Scientist: This site on bacterial small ribosomal subunit protein uS17 mixes arginines with hydrophobic side chains and exposed strand backbone. How does an antibody Fv satisfy all three?

The target is: MKQNQARKQTRIGVVIGTKMQKTVTVLVERQVQHPLYKKFIRRKKKYLAHDEYEKCKVGDVVRIVETRPISKRKRWRVQEIIGLSPSKEKTIEEKKNDTSSDTSQSS

The starting design is: VH: DVKLVESGGGLVKLGGSLKLSCAASGFTLSDFSMSWVRQTPEKRLELVATIYDSFDLKYHPDTMKGRFTISRDNAKNTLYLQMSSLKSEDTALYYCARDLEYDDTEIAYWGQGTTLTVSS VL: DVVMTQTPLSLPVSLGDPASISCRSSQSLLLSDGDNLLHWYLQKPGQSPKLLIYKASNRFSGVPDKFSGSGSGTDFTLKISRVEAEDQGVYFCSQSLKGRPTFGGGTKLEIK

In silico complex, binder last:
């Protein structure tokens, strides 16, 4: 019987950097309500996430999950590649018009 | 207390359009991924659309693409589903759904549903 | 698409007896971190679905400990240790890979 497992935090964001070995930079944007003005504003935060198999590309939509620190600044890892960002999907659509078609569900 | 109340269902002719609403209370809508899930007359559950809490990224299954659009108004704490080009197989009970935790994707909370009937 | 297959489709049970429901997926639901993205719901007559078990074996808040989930990968089981009248309804399994759930066909549990 498994009990008292800590619940891990997750984030969904877009990969904006892949230059580091087995590490991706993930941008997360949320709308939060300003505590004084009550208007919704956009807040962006960058996360360093471990990409063990180096499958992520810039423009991928990913879920990252909290993990034990892999290094000083790397407390997250890529759990899943969910899809492509809207701008990346648009680029692929334009390539389909110019070349042979690909499935929209790749990557 | 998490509460989701769907509205806007009704009888619509083939090819017609309808917009469903889901009023959320007890939580801030923009903090969670939200979904529309429908239950067919045969009692099958099917995902209709998901809106993620980051960048308002959206997913629609292929059978819904181009016909259904999920959206939300965070100031009103309300989720929407715009439906067009309705087919008889779209007849179903439509549920608004929220995931369990911040950025998790397992559905934990369901509304009571609103019925859409598409007549021939 | 991930296909979810439940058995049995109908489960008549005597009051007080245990019950067991099987769910099989067409793809592994096991993530590299050990989580299985398999969830169980109960839809009582006239109600919306309610979460019972998430990630194969974790009981949702307020769910009695007579409900337990097990399994990994592609084969999963929901067990009810002692069935009572309030446990009647349709049980659904669901996977949530990529935040794109698909659902099993349901198992109708009735007191016979």
């Amino acid at each position: 019987m498994k009990q008292n497992q800590a619940r891990k935090q997750t984030r969904i964001g877009v990969v904006i950097g892949t230059k580091m070995q087995k590490t991706v930079t993930v941008l997360v944007e949320r709308q939060v309500q300003h505590p004084l003005y009550k208007k919704f504003i956009r807040r962006k935060k960058k996360y360093l996430a471990h990409d063990e198999y180096e499958k992520c590309k810039v423009g991928d939509v990913v879920r990252i999950v909290e993990t034990r620190p892999i290094s000083k600044r790397k407390r997250w890892r890529v759990q899943e590649i969910i899809g492509l960002s809207p701008s990346k999907e648009k680029t692929i659509e334009e390539k389909k018009n110019d070349t042979s078609s690909d499935t929209s569900q790749s990557s | 207390d998490v509460k989701l109340v769907e509205s806007g269902g009704g009888l619509v002719k083939l090819g017609g359009s309808l917009k469903l609403s889901c009023a959320a209370s007890g939580f801030t809508l923009s903090d969670f991924s939200m979904s529309w899930v429908r239950q067919t007359p045969e009692k099958r559950l099917e995902l209709v659309a998901t809106i993620y809490d980051s960048f308002d990224l959206k997913y629609h299954p292929d059978t819904m693409k181009g016909r259904f659009t999920i959206s939300r108004d965070n100031a009103k704490n309300t989720l929407y589903l715009q439906m067009s080009s309705l087919k008889s197989e779209d007849t179903a009970l439509y549920y608004c759904a929220r995931d369990l935790e911040y950025d998790d994707t397992e559905i934990a909370y369901w509304g009571q549903g609103t019925t859409l009937t598409v007549s021939s | 698409d991930v296909v979810m297959t439940q058995t049995p489709l109908s489960l008549p049970v005597s009051l007080g007896d245990p019950a067991s429901i099987s769910c099989r997926s067409s793809q592994s639901l096991l993530l590299s971190d050990g989580d299985n993205l398999l969830h169980w719901y109960l839809q009582k007559p006239g109600q919306s679905p309610k979460l019972l078990i998430y990630k194969a074996s974790n009981r949702f808040s307020g769910v009695p400990d007579k409900f337990s989930g097990s399994g990994s990968g592609t084969d999963f089981t929901l067990k009810i240790s002692r069935v009572e009248a309030e446990d009647q309804g349709v049980y659904f399994c669901s996977q949530s890979l990529k935040g794109r759930p698909t659902f099993g066909g349901g198992t109708k549990l009735e007191i016979k």

Colleague: Everything here, structures and outcomes alike, is computed rather than measured. Numbering runs sequentially along each chain. Binder residues are marked VH or VL, and the others belong to the target.

Scientist: What does VH Y52W + VL L31Q do?

Colleague: VH Tyr52 lies against Ile12 and Ile82, and VL Leu31 against Gln79. The pair ranks far lower than the start and is dropped. No reliable pose emerges, so neither the bulkier ring nor the polar amide can be singled out.

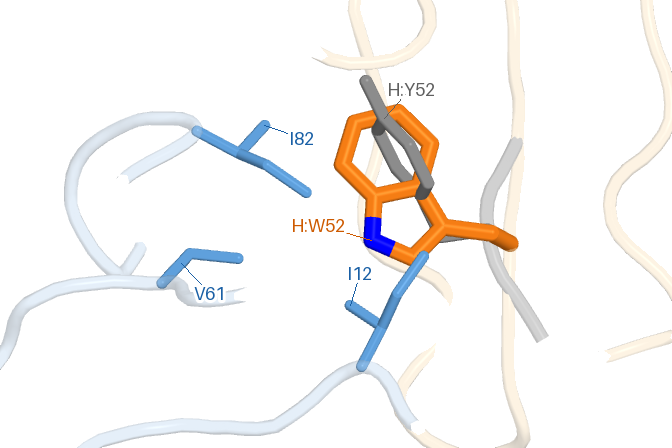
VH Y52W is overlaid on the earlier pose, with the old side chain gray, the new one orange, and target Ile12, Val61 and Ile82 blue. In every panel, a dashed line is a polar contact in that particular model; a bond that most other predictions lack is treated as absent in the text.

Scientist: And VH D31Y + VL L97Y?

Colleague: VH Asp31 only grazes Arg30, as VL Leu97 does Glu80. The ranking hardly moves, so the start remains the current lead. VH Tyr31 meets Val32 and hydrogen-bonds to Arg30 through its backbone, while VL Tyr97 stays peripheral. A lost bond from VH Tyr102 to Thr10 may offset the gains.

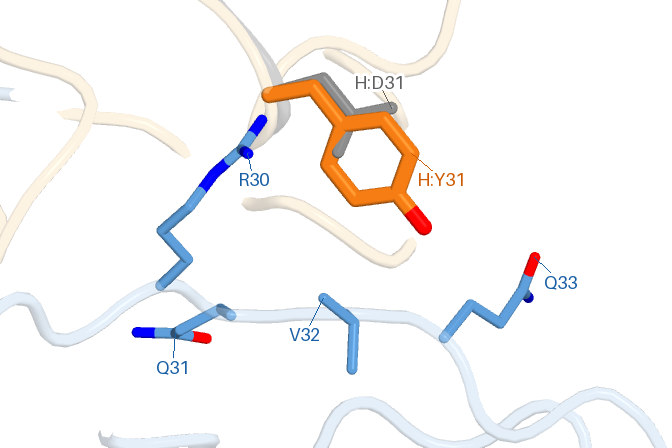
VH D31Y is shown with target Arg30, Gln31 and Val32.

Scientist: What about VH T105S, in CDR-H3?

Colleague: The threonine rests against Arg63. Serine is predicted to strengthen binding and gives the current lead. It only brushes Arg63 and Gln79, but the pose shifts: VH Tyr102 meets Gln9 and pairs backbones with Thr10, and VH Asp104 reaches Ile12, though other loop contacts go. Removing the methyl may let the loop settle differently.

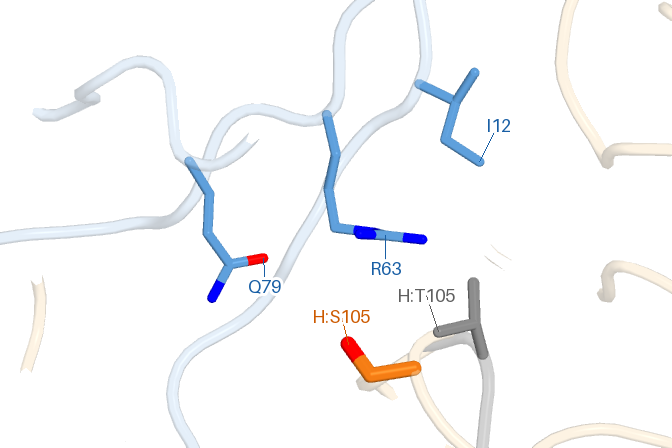
VH T105S is shown with target Ile12, Arg63 and Gln79.

Scientist: Next door, how does VH D104S fare?

Colleague: The aspartate hydrogen-bonds to Thr10, touches Ile12 and forms a salt bridge with Arg63. Serine ranks about level and is not kept. Those contacts fade, so their net worth may be small, perhaps because burying a carboxylate costs hydration.

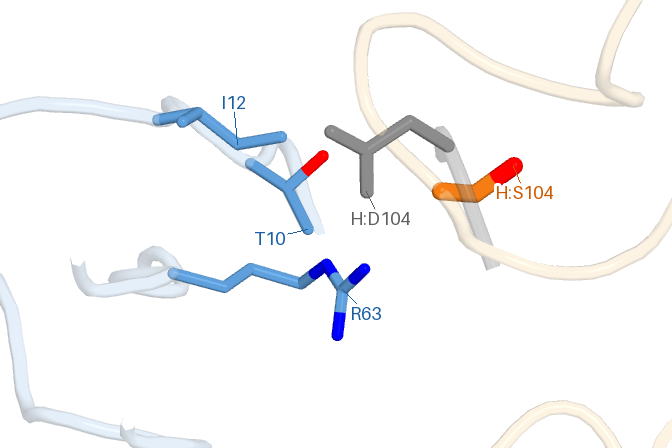
VH D104S is shown with target Thr10, Ile12 and Arg63.

Scientist: And VH D53P, in CDR-H2?

Colleague: This aspartate forms a salt bridge with Arg30. Predicted binding is essentially unchanged, and the current lead stands. Proline makes little contact, but VH Glu101 gains a salt bridge with Arg7, which may compensate.

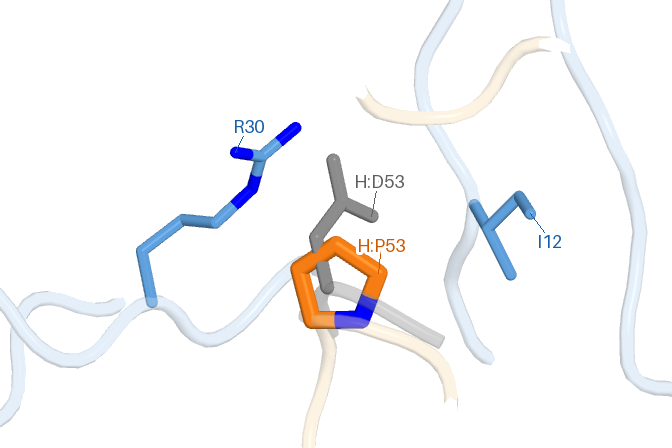
VH D53P is shown with target Ile12 and Arg30.

Scientist: What happens with VH S30G+L57I?

Colleague: VH Ser30, in CDR-H1, touches Gln31 and hydrogen-bonds to its backbone, while VH Leu57, in CDR-H2, sits against Val61 and Pro86. The pair underperforms badly in silico and is discarded. Without a dependable pose, this round cannot separate the missing hydroxyl from the altered branching.

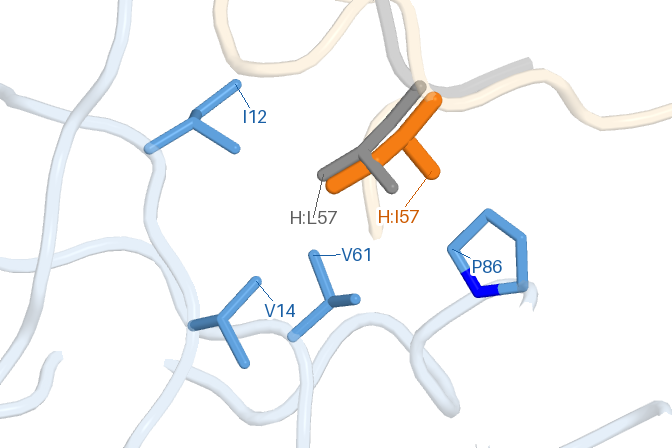
VH L57I is shown with target Val61 and Pro86.

Scientist: And VH S30G alone?

Colleague: The same hydrogen bond to Gln31 is at stake. The replacement is predicted to weaken binding, so serine stays. Glycine holds no lasting contact and the pose shifts, suggesting that the hydroxyl is an anchor. The previous, larger drop implies that VH L57I added harm.

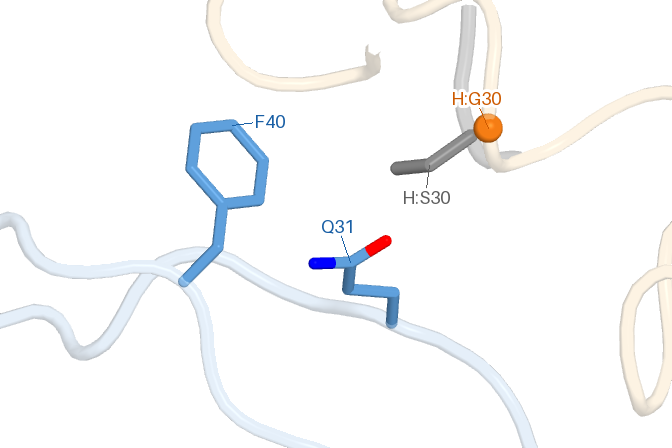
VH S30G is shown with target Gln31 and Phe40.

Scientist: How about VH S105V + VL G99D?

Colleague: Both old residues skim Arg63, and the serine also skims Gln79. This pair is predicted to destabilize the complex greatly and is set aside. There is no trustworthy pose to explain why, though either larger side chain might crowd Arg63.

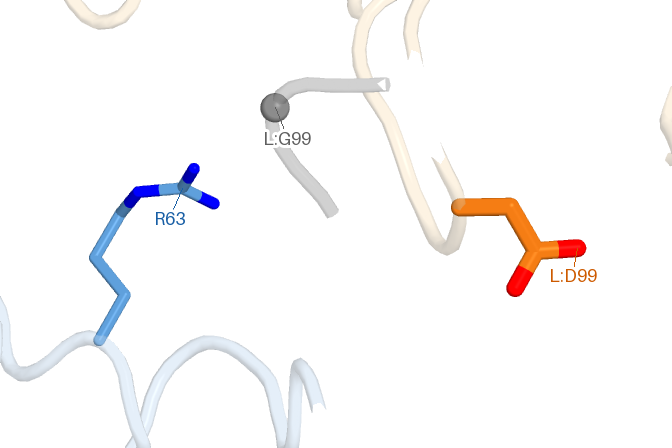
VL G99D is overlaid on the earlier pose beside target Arg63.

Scientist: What does VH D53R+S54T give?

Colleague: VH Asp53 pairs with Arg30, while VH Ser54 touches Ile12 and hydrogen-bonds to the backbones of Ile12 and Glu29. The variant ranks higher and becomes the current lead. Threonine keeps serine's contacts, but the arginine sits near Arg11 and Arg30, so charge pairing cannot explain the gain. The shifted pose may help: VH Asp103 regains contacts with Thr10 and Arg11, although VH Phe55 and VH Tyr102 lose backbone bonds.

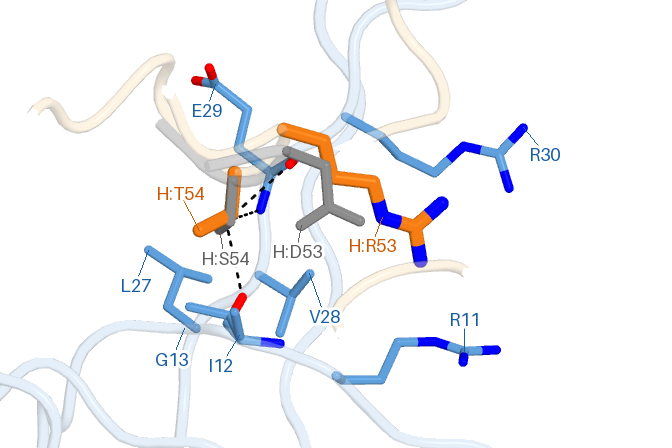
VH D53R+S54T is shown with target Arg11, Ile12, Glu29 and Arg30.

Scientist: From there, what about VH S30G + VL L97F?

Colleague: The serine still bonds to the Gln31 backbone, and the leucine, in CDR-L3, scarcely reaches Glu80. The combination underperforms in silico and is not kept. Phenylalanine remains marginal, while glycine loses the hydrogen bond, the likelier cause given its earlier result alone.

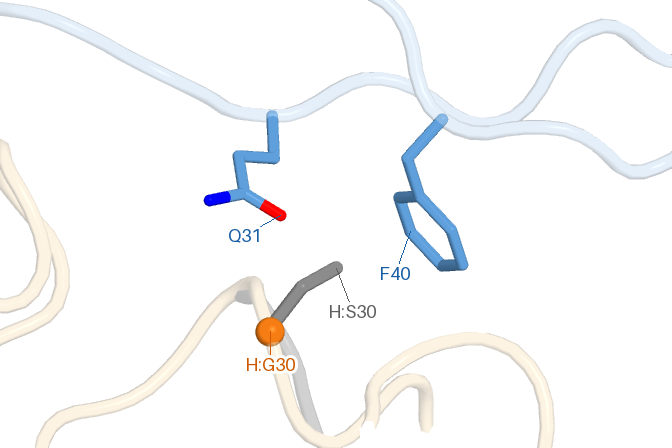
VH S30G is shown beside target Gln31 and Phe40.

Scientist: And the reversion VH T54S?

Colleague: The threonine touches Ile12 and bonds to the Ile12 and Glu29 backbones. The ranking is about the same, and threonine stays. Serine keeps those bonds but loses the packing, while VH Phe55 recovers its backbone bond to Glu29. The methyl seems optional, which points to VH Arg53 as the main source of the earlier gain.

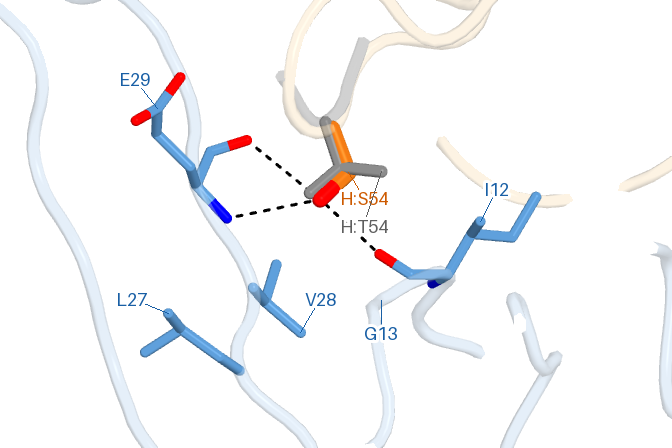
VH T54S is shown with target Ile12 and Glu29.

Scientist: How does VH D31S+Y102W do?

Colleague: By now VH Asp31 has no persistent contact, and VH Tyr102 only grazes Thr10. The pair outperforms the current lead in silico and takes its place. Tryptophan lies against Gln9, serine stays free, and VH Asp104 gains a backbone bond to Thr10. The broader ring may help seat CDR-H3, but neither replacement is tested alone.

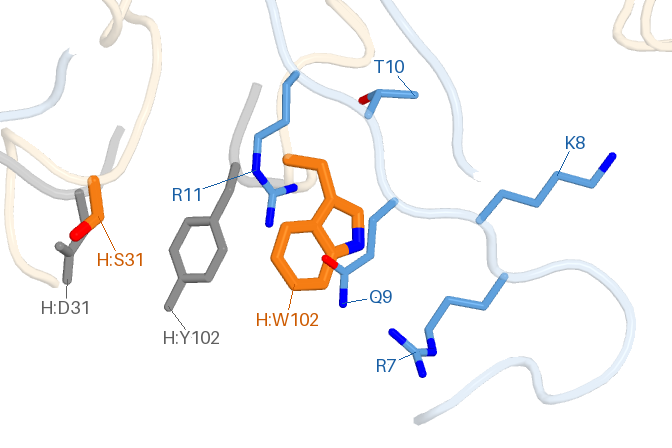
VH D31S+Y102W is shown with target Arg7 through Arg11.

Scientist: What about VH F55L?

Colleague: This CDR-H2 phenylalanine spans Val14, Leu27, Val28, Glu29 and Ile92. Leucine ranks lower, so the ring stays. In a shifted pose, leucine reaches only Val14 and Glu29. A backbone bond to Glu29 apparently cannot make up for covering less hydrophobic surface.

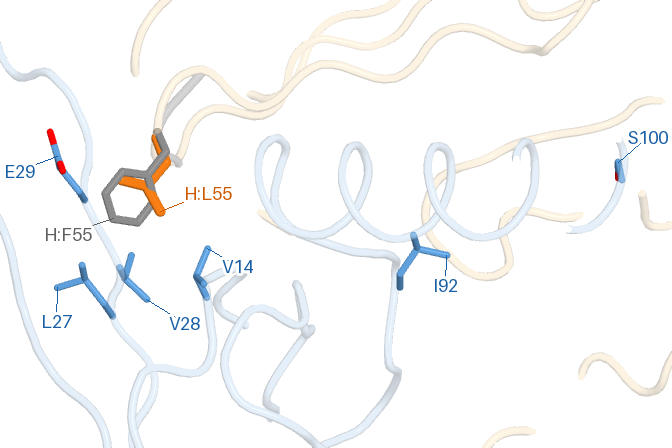
VH F55L is shown with target Val14, Leu27, Val28, Glu29 and Ile92.

Scientist: And VL D33A+S61N?

Colleague: VL Asp33, in CDR-L1, touches and hydrogen-bonds to Gln79, whereas VL Ser61, in CDR-L2, has no stable partner. The pair is predicted to weaken binding and is dropped. Alanine loses the bond and asparagine adds no contact, so the missing carboxylate is the likelier cause, though it is not isolated.

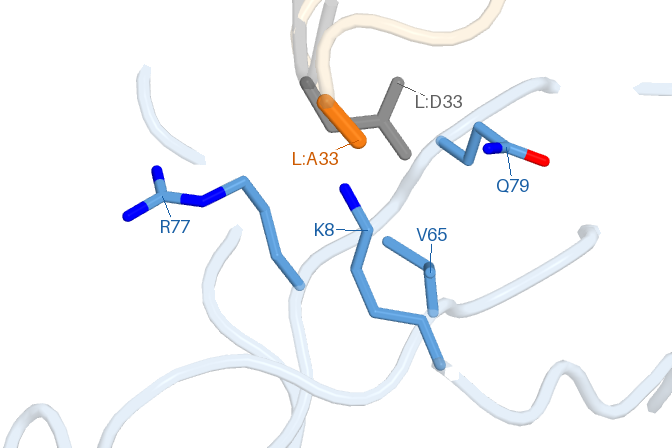
VL D33A is shown with target Arg77 and Gln79.

Scientist: What does VL L31Y do?

Colleague: This CDR-L1 leucine fits against Gln79 and Glu80. Tyrosine ranks far lower, and leucine is retained. No credible pose is available, but the long, rigid ring may not fit there.

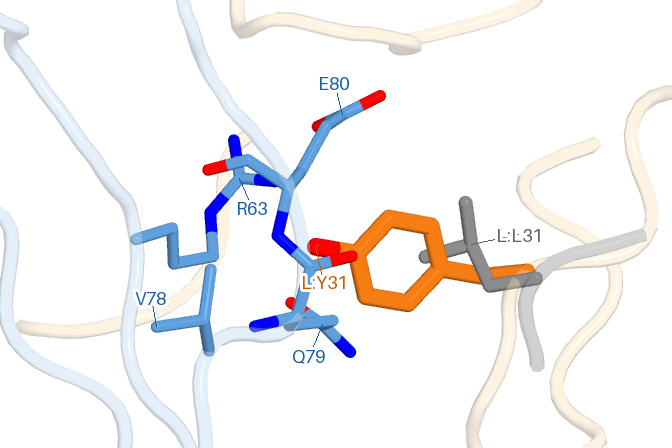
VL L31Y is overlaid on the earlier pose near target Arg63, Gln79 and Glu80.

Scientist: Which design comes out best overall?

Colleague: The one carrying VH D31S+D53R+S54T+Y102W+T105S, with VL unchanged. It ranks far higher than the start, and its interface is confidently predicted.

Its sequence is: VH: DVKLVESGGGLVKLGGSLKLSCAASGFTLSSFSMSWVRQTPEKRLELVATIYRTFDLKYHPDTMKGRFTISRDNAKNTLYLQMSSLKSEDTALYYCARDLEWDDSEIAYWGQGTTLTVSS VL: DVVMTQTPLSLPVSLGDPASISCRSSQSLLLSDGDNLLHWYLQKPGQSPKLLIYKASNRFSGVPDKFSGSGSGTDFTLKISRVEAEDQGVYFCSQSLKGRPTFGGGTKLEIK

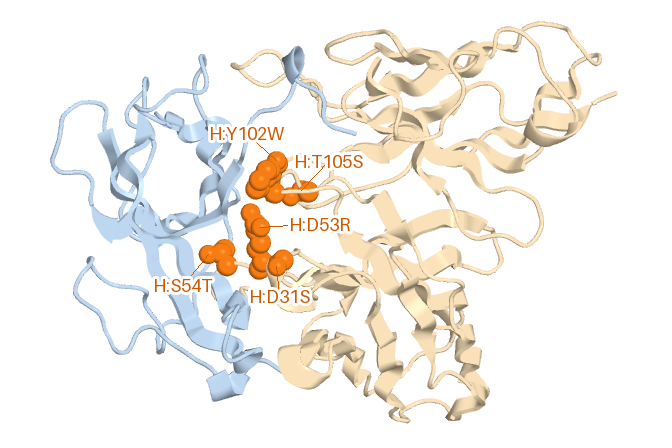
The final complex shows the target in pale blue and the binder in pale orange, with changed side chains as orange spheres.

Scientist: So what does this target want from a binder?

Colleague: The predictions favor hydrophobic cover alongside hydrogen bonds to the target's backbone. In CDR-H2, aromatic VH Phe55 covers the patch around Val14 and Leu27, with VH Tyr52 on Ile12 and VH Leu57 on Val61. Small hydroxyl side chains serve the backbone: serine at VH 30, and serine or threonine at VH 54.

In CDR-H3, they favor a small serine at VH 105 beside Arg63, and tryptophan at VH 102, at least together with VH Ser31, while VH Asp103 and VH Asp104 bond to Thr10. Around Gln79, they favor keeping VL Leu31 and VL Asp33.

They argue against glycine at VH 30, leucine at VH 55 and tyrosine at VL 31. Less certainly, they discourage isoleucine at VH 57 and added bulk near Arg63. Nor does every target arginine need an acidic partner, since arginine appears to suit VH 53 better than aspartate does.